# Antibody Fv design against a Lachnospiraceae helix-turn-helix protein

Target, a helix-turn-helix protein from Lachnospiraceae (possibly one domain of it): MDAITINTAKRVKDARKDAKLTQTELGKRIGKSKQWVSELERGNIKLSFEMAVSISNACDKTTEFFCHESP

Starting Fv, numbered sequentially along each chain: VH: EVQLQQSGPDLVKPGASVKISCKTSGYTFTYHYMHWVKQSHGKSLEWIGGIDTLFGKTSYNQKFKDKATMTVDKSSSTGYMELRSLTSEDSAVYYCTRPLVDLGTPTYTYYWGQGTLVTVSS VL: DIQMTQTTSSLSASLGDRVTITCSASQGISNLVNWYQQKPDGTVKLLIYYAKKLASGVPSRFSGSGSGTDYSLTISNLEPEDIATYYCQQSYRLSMTFGGGTKLEIK

Folding the sequences together gives this model.
């Protein structure tokens, strides 16, 4: 798991929490199960460009948001 | 070398449509989002929207949702933006950009096309 | 929408000067701010991303600073090619917004 993948996992969780969504609610918006979202946020799934755009739209964040460590 | 080469300037009449192209080279087209930006004379830049270049999903600034339509042609590595029902308020330079983030390979820059001047005249 | 404000619209400085351009956001944007240079011919390039990170190929005399709502771009040794307009831009929300720009002129 490379540094970009690890950053993406943590930033997806940050974006979801900022949008006040549960993992289940985010999953519904992006066509994935709660378990899939949980595994993504744990860094166990490599985020595709398609899924990054879907999560971006669901959480009202840019895809750039996912590429950096939390401040 | 990454390049975003935009189509040349357009002089168009009110009520018409214009379609601006943005041909890319030097990177894998479908690995990046493409954004479009408007700059009216003497004014700041405005984000119009962005398009996922692999599947064609779009996000629009609400201000431009009824004005602009973004599309891509993956086979030619080219993005397009069509502006419809043109008025003098649409006279501007329009830029295509490639955002900073490439989730497949890390890139730390944001490329811009050279701009396309659209002039709407009576 | 998040409003980005550059209160200085025009700035004059001498070659070799240190110049600082500021940008304020209407809410916290967690360092998701980019700085762009637009040359007089209209060409635009990224200088700084994520508030403080230097983009590829950008001279080290450019630097970024700030946090929360307040950010700045500094040019540490002004050169003739730095005649341009400088824009900040937030990338925190999908509806991205730009500052009004700061035009830099050399005395």
């Amino acid at each position: 798991m490379d540094a970009i993948t690890i950053n993406t996992a943590k930033r997806v969780k940050d974006a979801r929490k900022d949008a006040k969504l549960t993992q289940t609610e985010l999953g519904k918006r992006i066509g994935k199960s709660k378990q899939w979202v949980s595994e993504l946020e744990r860094g166990n799934i490599k985020l595709s460009f398609e899924m990054a755009v879907s999560i971006s739209n669901a959480c009202d964040k840019t895809t750039e948001f996912f590429c950096h460590e939390s401040p | 070398e990454v390049q975003l080469q935009q189509s040349g300037p357009d002089l168009v009449k009110p009520g018409a449509s214009v379609k601006i192209s943005c041909k890319t080279s030097g990177y894998t087209f479908t690995y990046h989002y493409m954004h479009w930006v408007k700059q009216s004379h003497g004014k700041s830049l405005e984000w119009i929207g962005g398009i996922d270049t692999l599947f064609g999903k779009t996000s629009y600034n609400q201000k431009f949702k009824d004005k602009a339509t973004m599309t891509v042609d993956k086979s030619s590595s080219t993005g397009y933006m069509e502006l419809r029902s043109l008025t003098s308020e649409d006279s501007a330079v329009y830029y295509c950009t490639r955002p900073l983030v490439d989730l497949g390979t890390p890139t730390y820059t944001y490329y811009w096309g050279q701009g396309t001047l659209v002039t709407v005249s009576s | 929408d998040i409003q980005m404000t550059q209160t200085t619209s025009s700035l004059s400085a001498s070659l070799g000067d240190r110049v600082t351009i500021t940008c304020s956001a209407s809410q916290g944007i967690s360092n998701l701010v980019n700085w762009y240079q637009q040359k007089p011919d209209g060409t635009v390039k990224l200088l700084i991303y994520y508030a403080k990170k230097l983009a590829s190929g950008v001279p080290s005399r450019f630097s970024g600073s700030g946090s929360g709502t307040d950010y700045s771009l500094t040019i540490s040794n002004l050169e003739p090619e730095d005649i341009a307009t400088y824009y900040c831009q937030q990338s925190y929300r999908l509806s991205m917004t730009f500052g009004g720009g700061t035009k830099l002129e050399i005395k």

All structures and outcomes here are model predictions, not laboratory measurements.

## Round 1: light p.Tyr50Leu + p.Arg93Lys

This pair is predicted to impair binding severely. In the starting design, light Tyr50 (CDR-L2) rests against target His68 and hydrogen-bonds to the Glu69 backbone, while light Arg93 (CDR-L3) forms a salt bridge with target Asp18. Leucine cannot make that hydrogen bond, and lysine keeps the charge but has less reach. The variant has no reliable pose, and either mutation could be responsible.

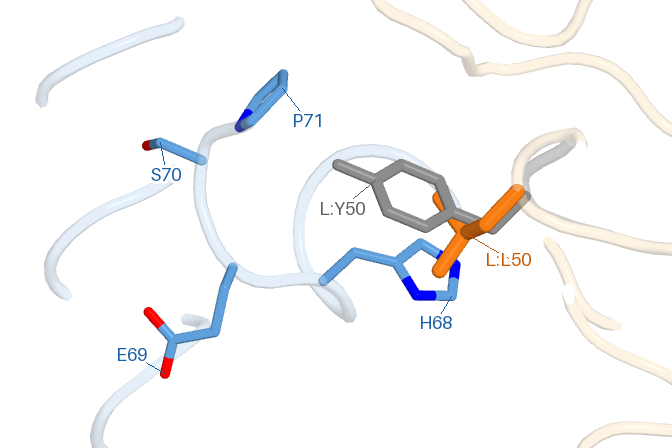
Light p.Tyr50Leu near target His68 and Glu69, overlaid on the earlier pose, with the old side chain gray, the new one orange and target residues blue. Throughout, dashed lines are the polar contacts of just the one model drawn; the description keeps to bonds found in a majority of the models.

## Round 2: light p.Tyr50Ile + p.Tyr92Arg + p.Arg93Gln

Together these are predicted to impair binding greatly, leaving the placement uncertain. Light Tyr92 lies against target Lys61 and Phe65, so arginine there trades an aromatic ring for a potentially repulsive charge. Light positions 50 and 93 also lose a hydroxyl and a charge, respectively.

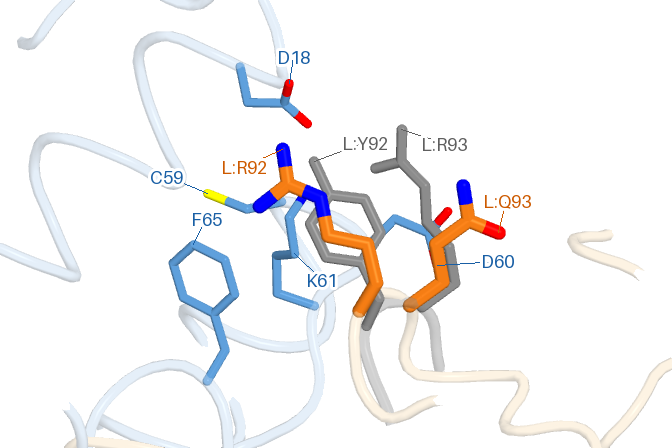
Light p.Tyr92Arg + p.Arg93Gln on the earlier pose, near target Asp18, Lys61 and Phe65.

## Round 3: heavy p.Phe55Ser + light p.Arg93Val + p.Leu94Arg

The combination is predicted to impair binding. Heavy Phe55 (CDR-H2) touches target Glu50, and light Leu94 nestles against target Asp60 and Lys61, its backbone bonding to Asp60. Both hydrophobic side chains turn polar while light position 93 loses its charge. No dependable pose shows which matters most.

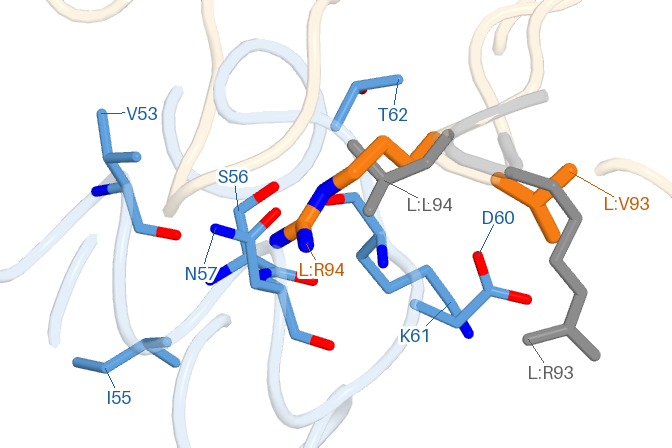
Light p.Arg93Val + p.Leu94Arg on the earlier pose, near target Asp60, Lys61 and Thr62.

## Round 4: heavy p.Asp52Asn + light p.Arg93Pro

These two are predicted to impair binding sharply. Heavy Asp52, which contacts target Val53, keeps its size but loses its charge. Proline at light position 93 cannot form the salt bridge and may distort CDR-L3, though the pose is too uncertain to tell.

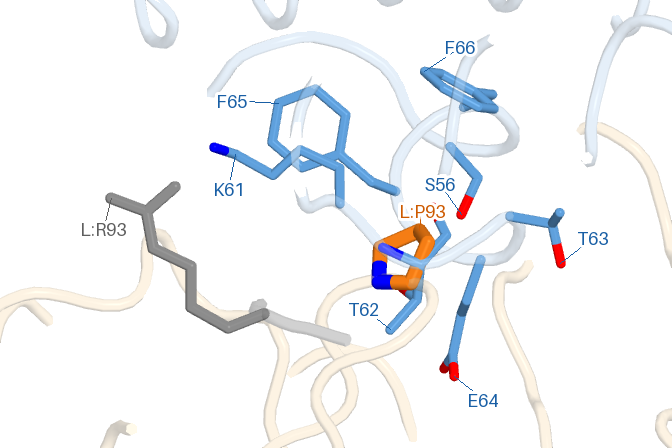
Light p.Arg93Pro on the earlier pose, near target Lys61, Thr62 and Phe65.

## Round 5: heavy p.Lys57Arg

This mutation is predicted to improve binding. Heavy Lys57 (CDR-H2) has no persistent target contact, whereas arginine hydrogen-bonds to target Ser54, plausibly thanks to its longer reach and extra donors. Elsewhere, light Lys53 gains a salt bridge with target Glu69. The variant replaces the starting design as the running best.

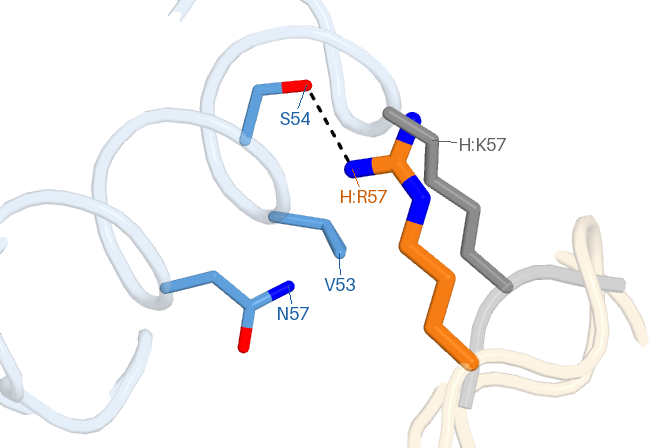
Heavy p.Lys57Arg with target Val53, Ser54 and Asn57.

## Round 6: heavy p.Phe55Leu + p.Leu103Asn

Relative to the running best, the pair is predicted to impair binding markedly and gives no trustworthy pose. Heavy Leu103 (CDR-H3) sits against target Leu47 and Phe49, a hydrophobic patch that probably suits asparagine poorly. The loss of the heavy Phe55 ring may also contribute.

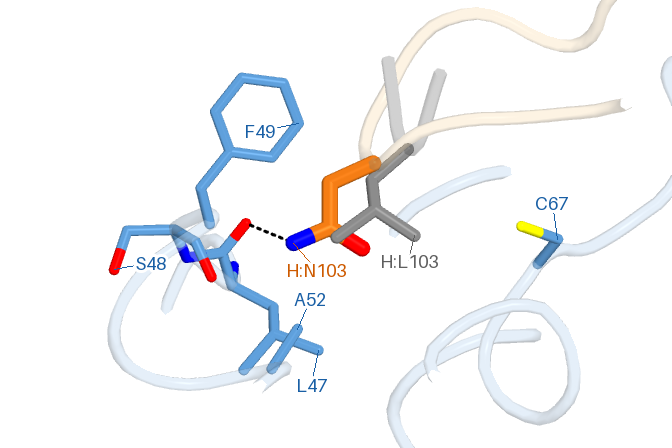
Heavy p.Leu103Asn with target Leu47, Phe49 and Cys67.

## Round 7: light p.Ser91Ala

Predicted binding is essentially unchanged. Light Ser91 (CDR-L3) hydrogen-bonds to target Glu64 and, through its backbone, to Thr62. Alanine keeps only the backbone bond, which suggests that the hydroxyl adds little. The running best retains serine.

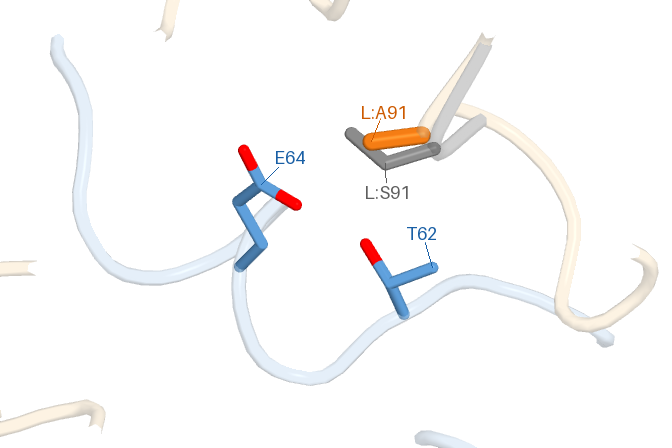
Light p.Ser91Ala with target Thr62 and Glu64.

## Round 8: heavy p.Arg57Gly + light p.Leu32Phe + p.Tyr92Leu

This trio is predicted to impair binding substantially. Glycine gives up the bond from heavy Arg57 to target Ser54. Light Leu32 (CDR-L1) fits against target Glu64 and Phe65, where phenylalanine may be too bulky. Light Tyr92, now also bonded to target Asp18, loses both ring and hydroxyl. The variant cannot be placed reliably.

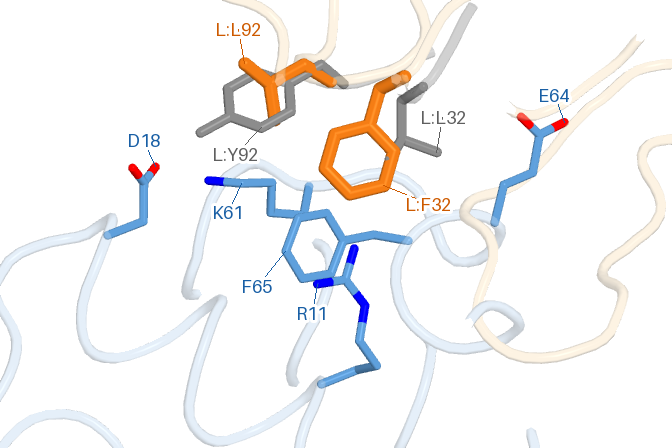
Light p.Leu32Phe + p.Tyr92Leu on the earlier pose, near target Asp18, Lys61, Glu64 and Phe65.

## Round 9: heavy p.His32Leu + light p.Leu94Asp

Both mutations together are predicted to impair binding severely, with no convincing pose. Heavy His32 (CDR-H1) only grazes target Phe49, while light Leu94 lies along target Asp60, Lys61 and Thr62. Repulsion between the new aspartate and target Asp60 is a plausible cause, but it is not isolated.

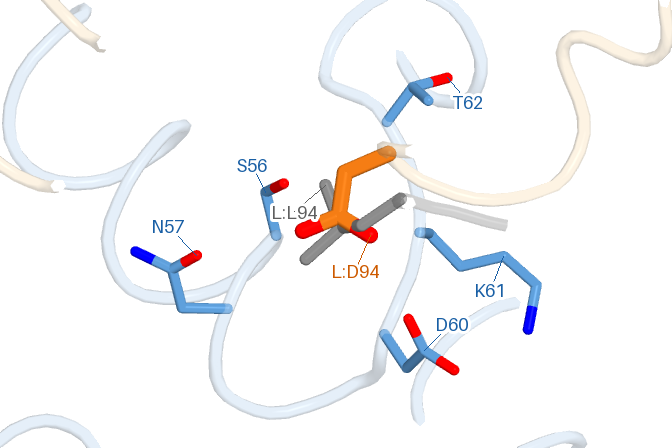
Light p.Leu94Asp on the earlier pose, near target Asp60, Lys61 and Thr62.

## Round 10: light p.Leu94Ser

On its own, serine is predicted to impair binding. It hydrogen-bonds to target Asp60 but loses leucine's packing across target residues 60 to 62. New contacts from heavy Tyr33, Tyr108 and Tyr110 to target Val53, His68 and Glu64, respectively, do not compensate. Light position 94 appears to need nonpolar bulk, consistent with rounds 3 and 9.

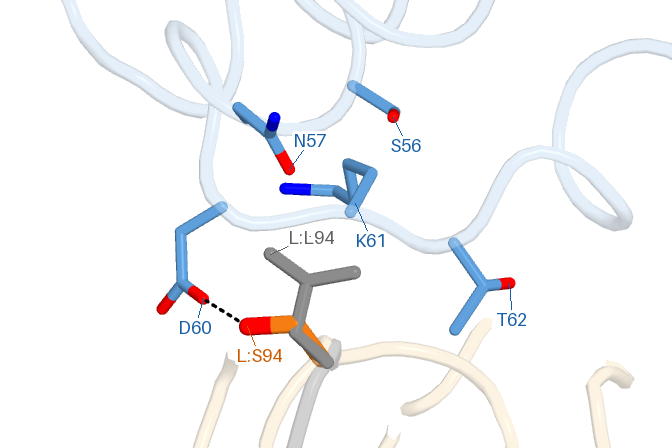
Light p.Leu94Ser with target Asp60, Lys61 and Thr62.

## Round 11: heavy p.Gly104Arg + light p.Ser91Pro + p.Tyr92Glu

The three are predicted to impair binding greatly, and the pose is unresolved. Heavy Gly104 (CDR-H3) merely brushes target Ile4. Proline may bend the light-chain backbone that bonds to target Thr62, and glutamate replaces the light Tyr92 ring with a negative charge near target Asp18. Their separate effects are unknown.

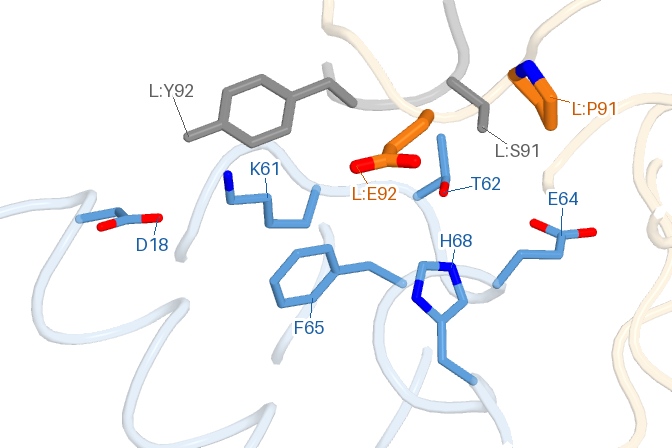
Light p.Ser91Pro + p.Tyr92Glu with target Asp18, Lys61, Thr62 and Phe65.

## Round 12: heavy p.Arg57Thr + light p.Leu32Phe

This pairing is predicted to impair binding sharply and yields no firm pose. Threonine is probably too short to reach target Ser54, and phenylalanine may crowd target Glu64 and Phe65. As in round 8, both positions change at once, so neither can be singled out.

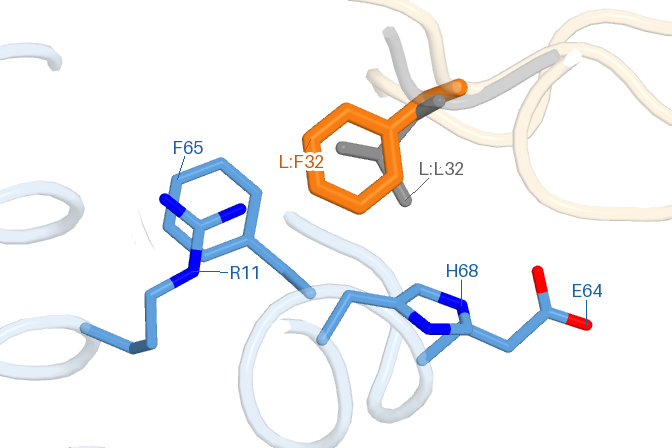
Light p.Leu32Phe with target Arg11, Glu64 and Phe65.

## Round 13: light p.Arg93Asn

This single mutation is predicted to impair binding severely. In the running best, light Arg93 forms salt bridges with target Asp18 and Asp60, despite the like charge of target Lys61 nearby. With short, neutral asparagine, no reliable pose remains. Arginine's charge and reach therefore seem important, and its loss may help explain rounds 1 to 4.

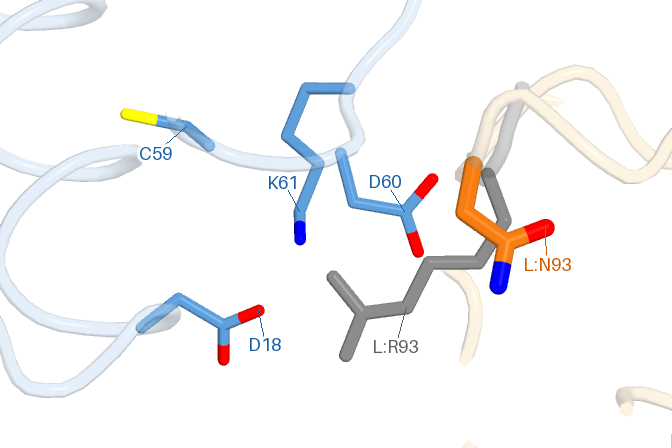
Light p.Arg93Asn with target Asp18, Asp60 and Lys61.

## Round 14: heavy p.Thr30Arg + p.Gly104Thr + p.Pro106Arg

As a set, these are predicted to improve binding. Heavy Thr30 (CDR-H1) has no lasting target contact, and heavy Gly104 and Pro106 (CDR-H3) only skim target Ile4. None of the replacements makes a stable contact here, although heavy Leu103 gains one with target Cys67. The contacts do not explain the gain well. All three mutations enter the running best.

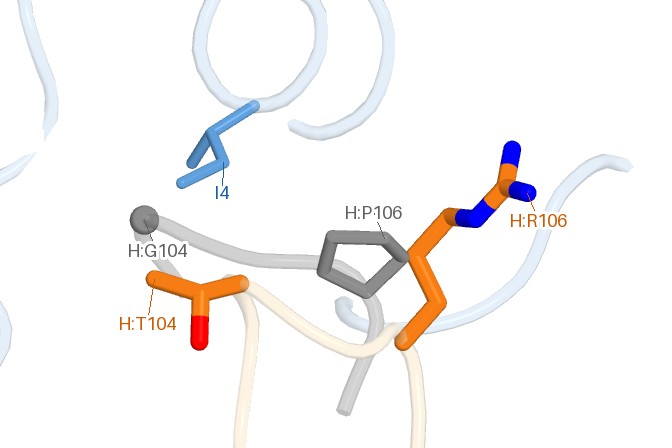
Heavy p.Gly104Thr + p.Pro106Arg with target Ile4.

## Round 15: heavy p.Tyr33Trp + light p.Tyr92Asn + p.Arg93Ile

Combined, these are predicted to impair binding drastically, leaving no credible pose. Heavy Tyr33 (CDR-H1) hydrogen-bonds to target Ser56 and Asn57, which the larger tryptophan may be unable to do. Light position 92 loses its ring, and light position 93 can no longer form its salt bridge with target Asp60. Given round 13, removing the arginine might suffice.

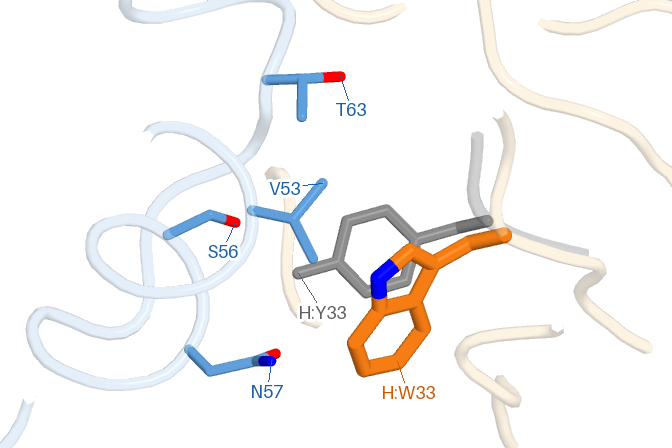
Heavy p.Tyr33Trp on the earlier pose, near target Val53, Ser56 and Asn57.

## Round 16: heavy p.Thr53Leu + light p.Tyr92Phe

The pair is predicted to improve binding. Heavy position 53 (CDR-H2) has no consistent target contact before or after. Light Phe92 gives up the hydrogen bond to target Asp18 but stays against Lys61 and Phe65, suggesting that the ring matters more than the hydroxyl.

Heavy Tyr108 gains contact with target His68, and heavy Tyr110 touches and hydrogen-bonds to target Glu64. Contacts from heavy Val101 to target Cys67 and from light Tyr49 to target His68 disappear. Neither mutation can take sole credit, and both join the running best.

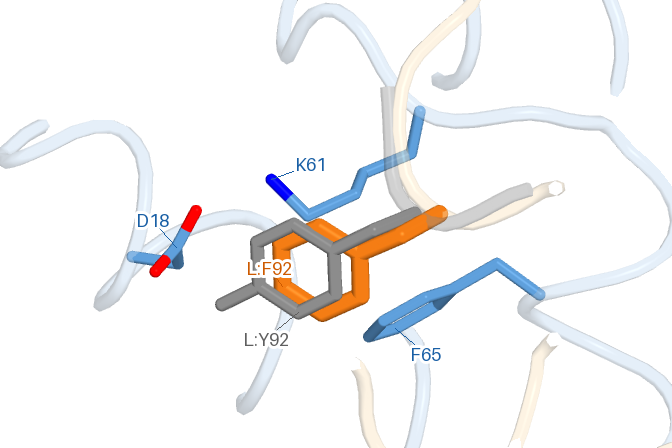
Light p.Tyr92Phe with target Asp18, Lys61 and Phe65.

## Final design

The best design overall carries heavy p.Thr30Arg + p.Thr53Leu + p.Lys57Arg + p.Gly104Thr + p.Pro106Arg + light p.Tyr92Phe. Together they are predicted to improve binding greatly over the start, with a confidently modelled interface.

Final sequence: VH: EVQLQQSGPDLVKPGASVKISCKTSGYTFRYHYMHWVKQSHGKSLEWIGGIDLLFGRTSYNQKFKDKATMTVDKSSSTGYMELRSLTSEDSAVYYCTRPLVDLTTRTYTYYWGQGTLVTVSS VL: DIQMTQTTSSLSASLGDRVTITCSASQGISNLVNWYQQKPDGTVKLLIYYAKKLASGVPSRFSGSGSGTDYSLTISNLEPEDIATYYCQQSFRLSMTFGGGTKLEIK

Some contacts differ from those of earlier rounds. Heavy Arg106 now lies against target Ile4, Asn7 and Cys67 and forms a salt bridge with Glu69. Heavy Arg57 rests on target Asn57 instead of bonding to Ser54.

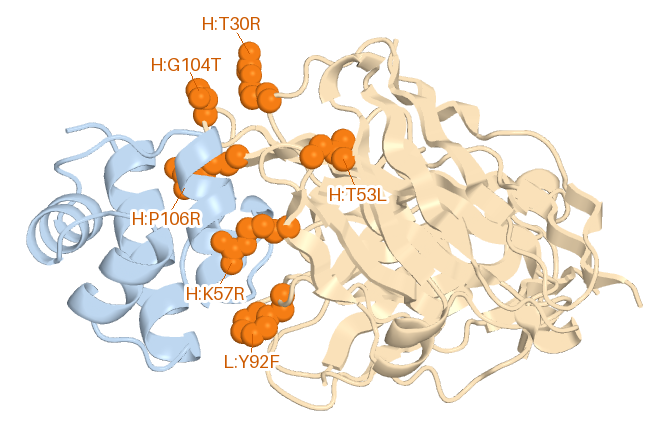
The final complex, with the target pale blue, the binder pale orange and side chains that differ from the start as orange spheres.

## What this target wants from a binder

The predictions favor a CDR-L3 that closely follows target Asp60 to Phe65. Single mutations support arginine at light position 93, reaching target Asp18 and Asp60, and hydrophobic leucine at light position 94. With less direct evidence, light position 92 suits an aromatic ring against target Lys61 and Phe65. Light position 91 accepts serine or alanine, both keeping the backbone bond to target Thr62.

On the heavy chain, the predictions prefer arginine to lysine at position 57. The modelled interface also uses heavy Tyr33 at target Ser56 and Asn57, heavy Phe55 at target Val53, and heavy Leu103 at target Phe66 and Cys67. Target Glu64 to His68 is covered by heavy Tyr108 and Tyr110 and light Leu32 and Tyr50. None of these supporting positions is tested alone.

The predictions argue most clearly against a short, neutral residue at light position 93 or a small, polar one at 94. Proline in CDR-L3, acidic residues near the target's aspartates and extra bulk at light position 32 also look unfavorable, though they appear only in combinations.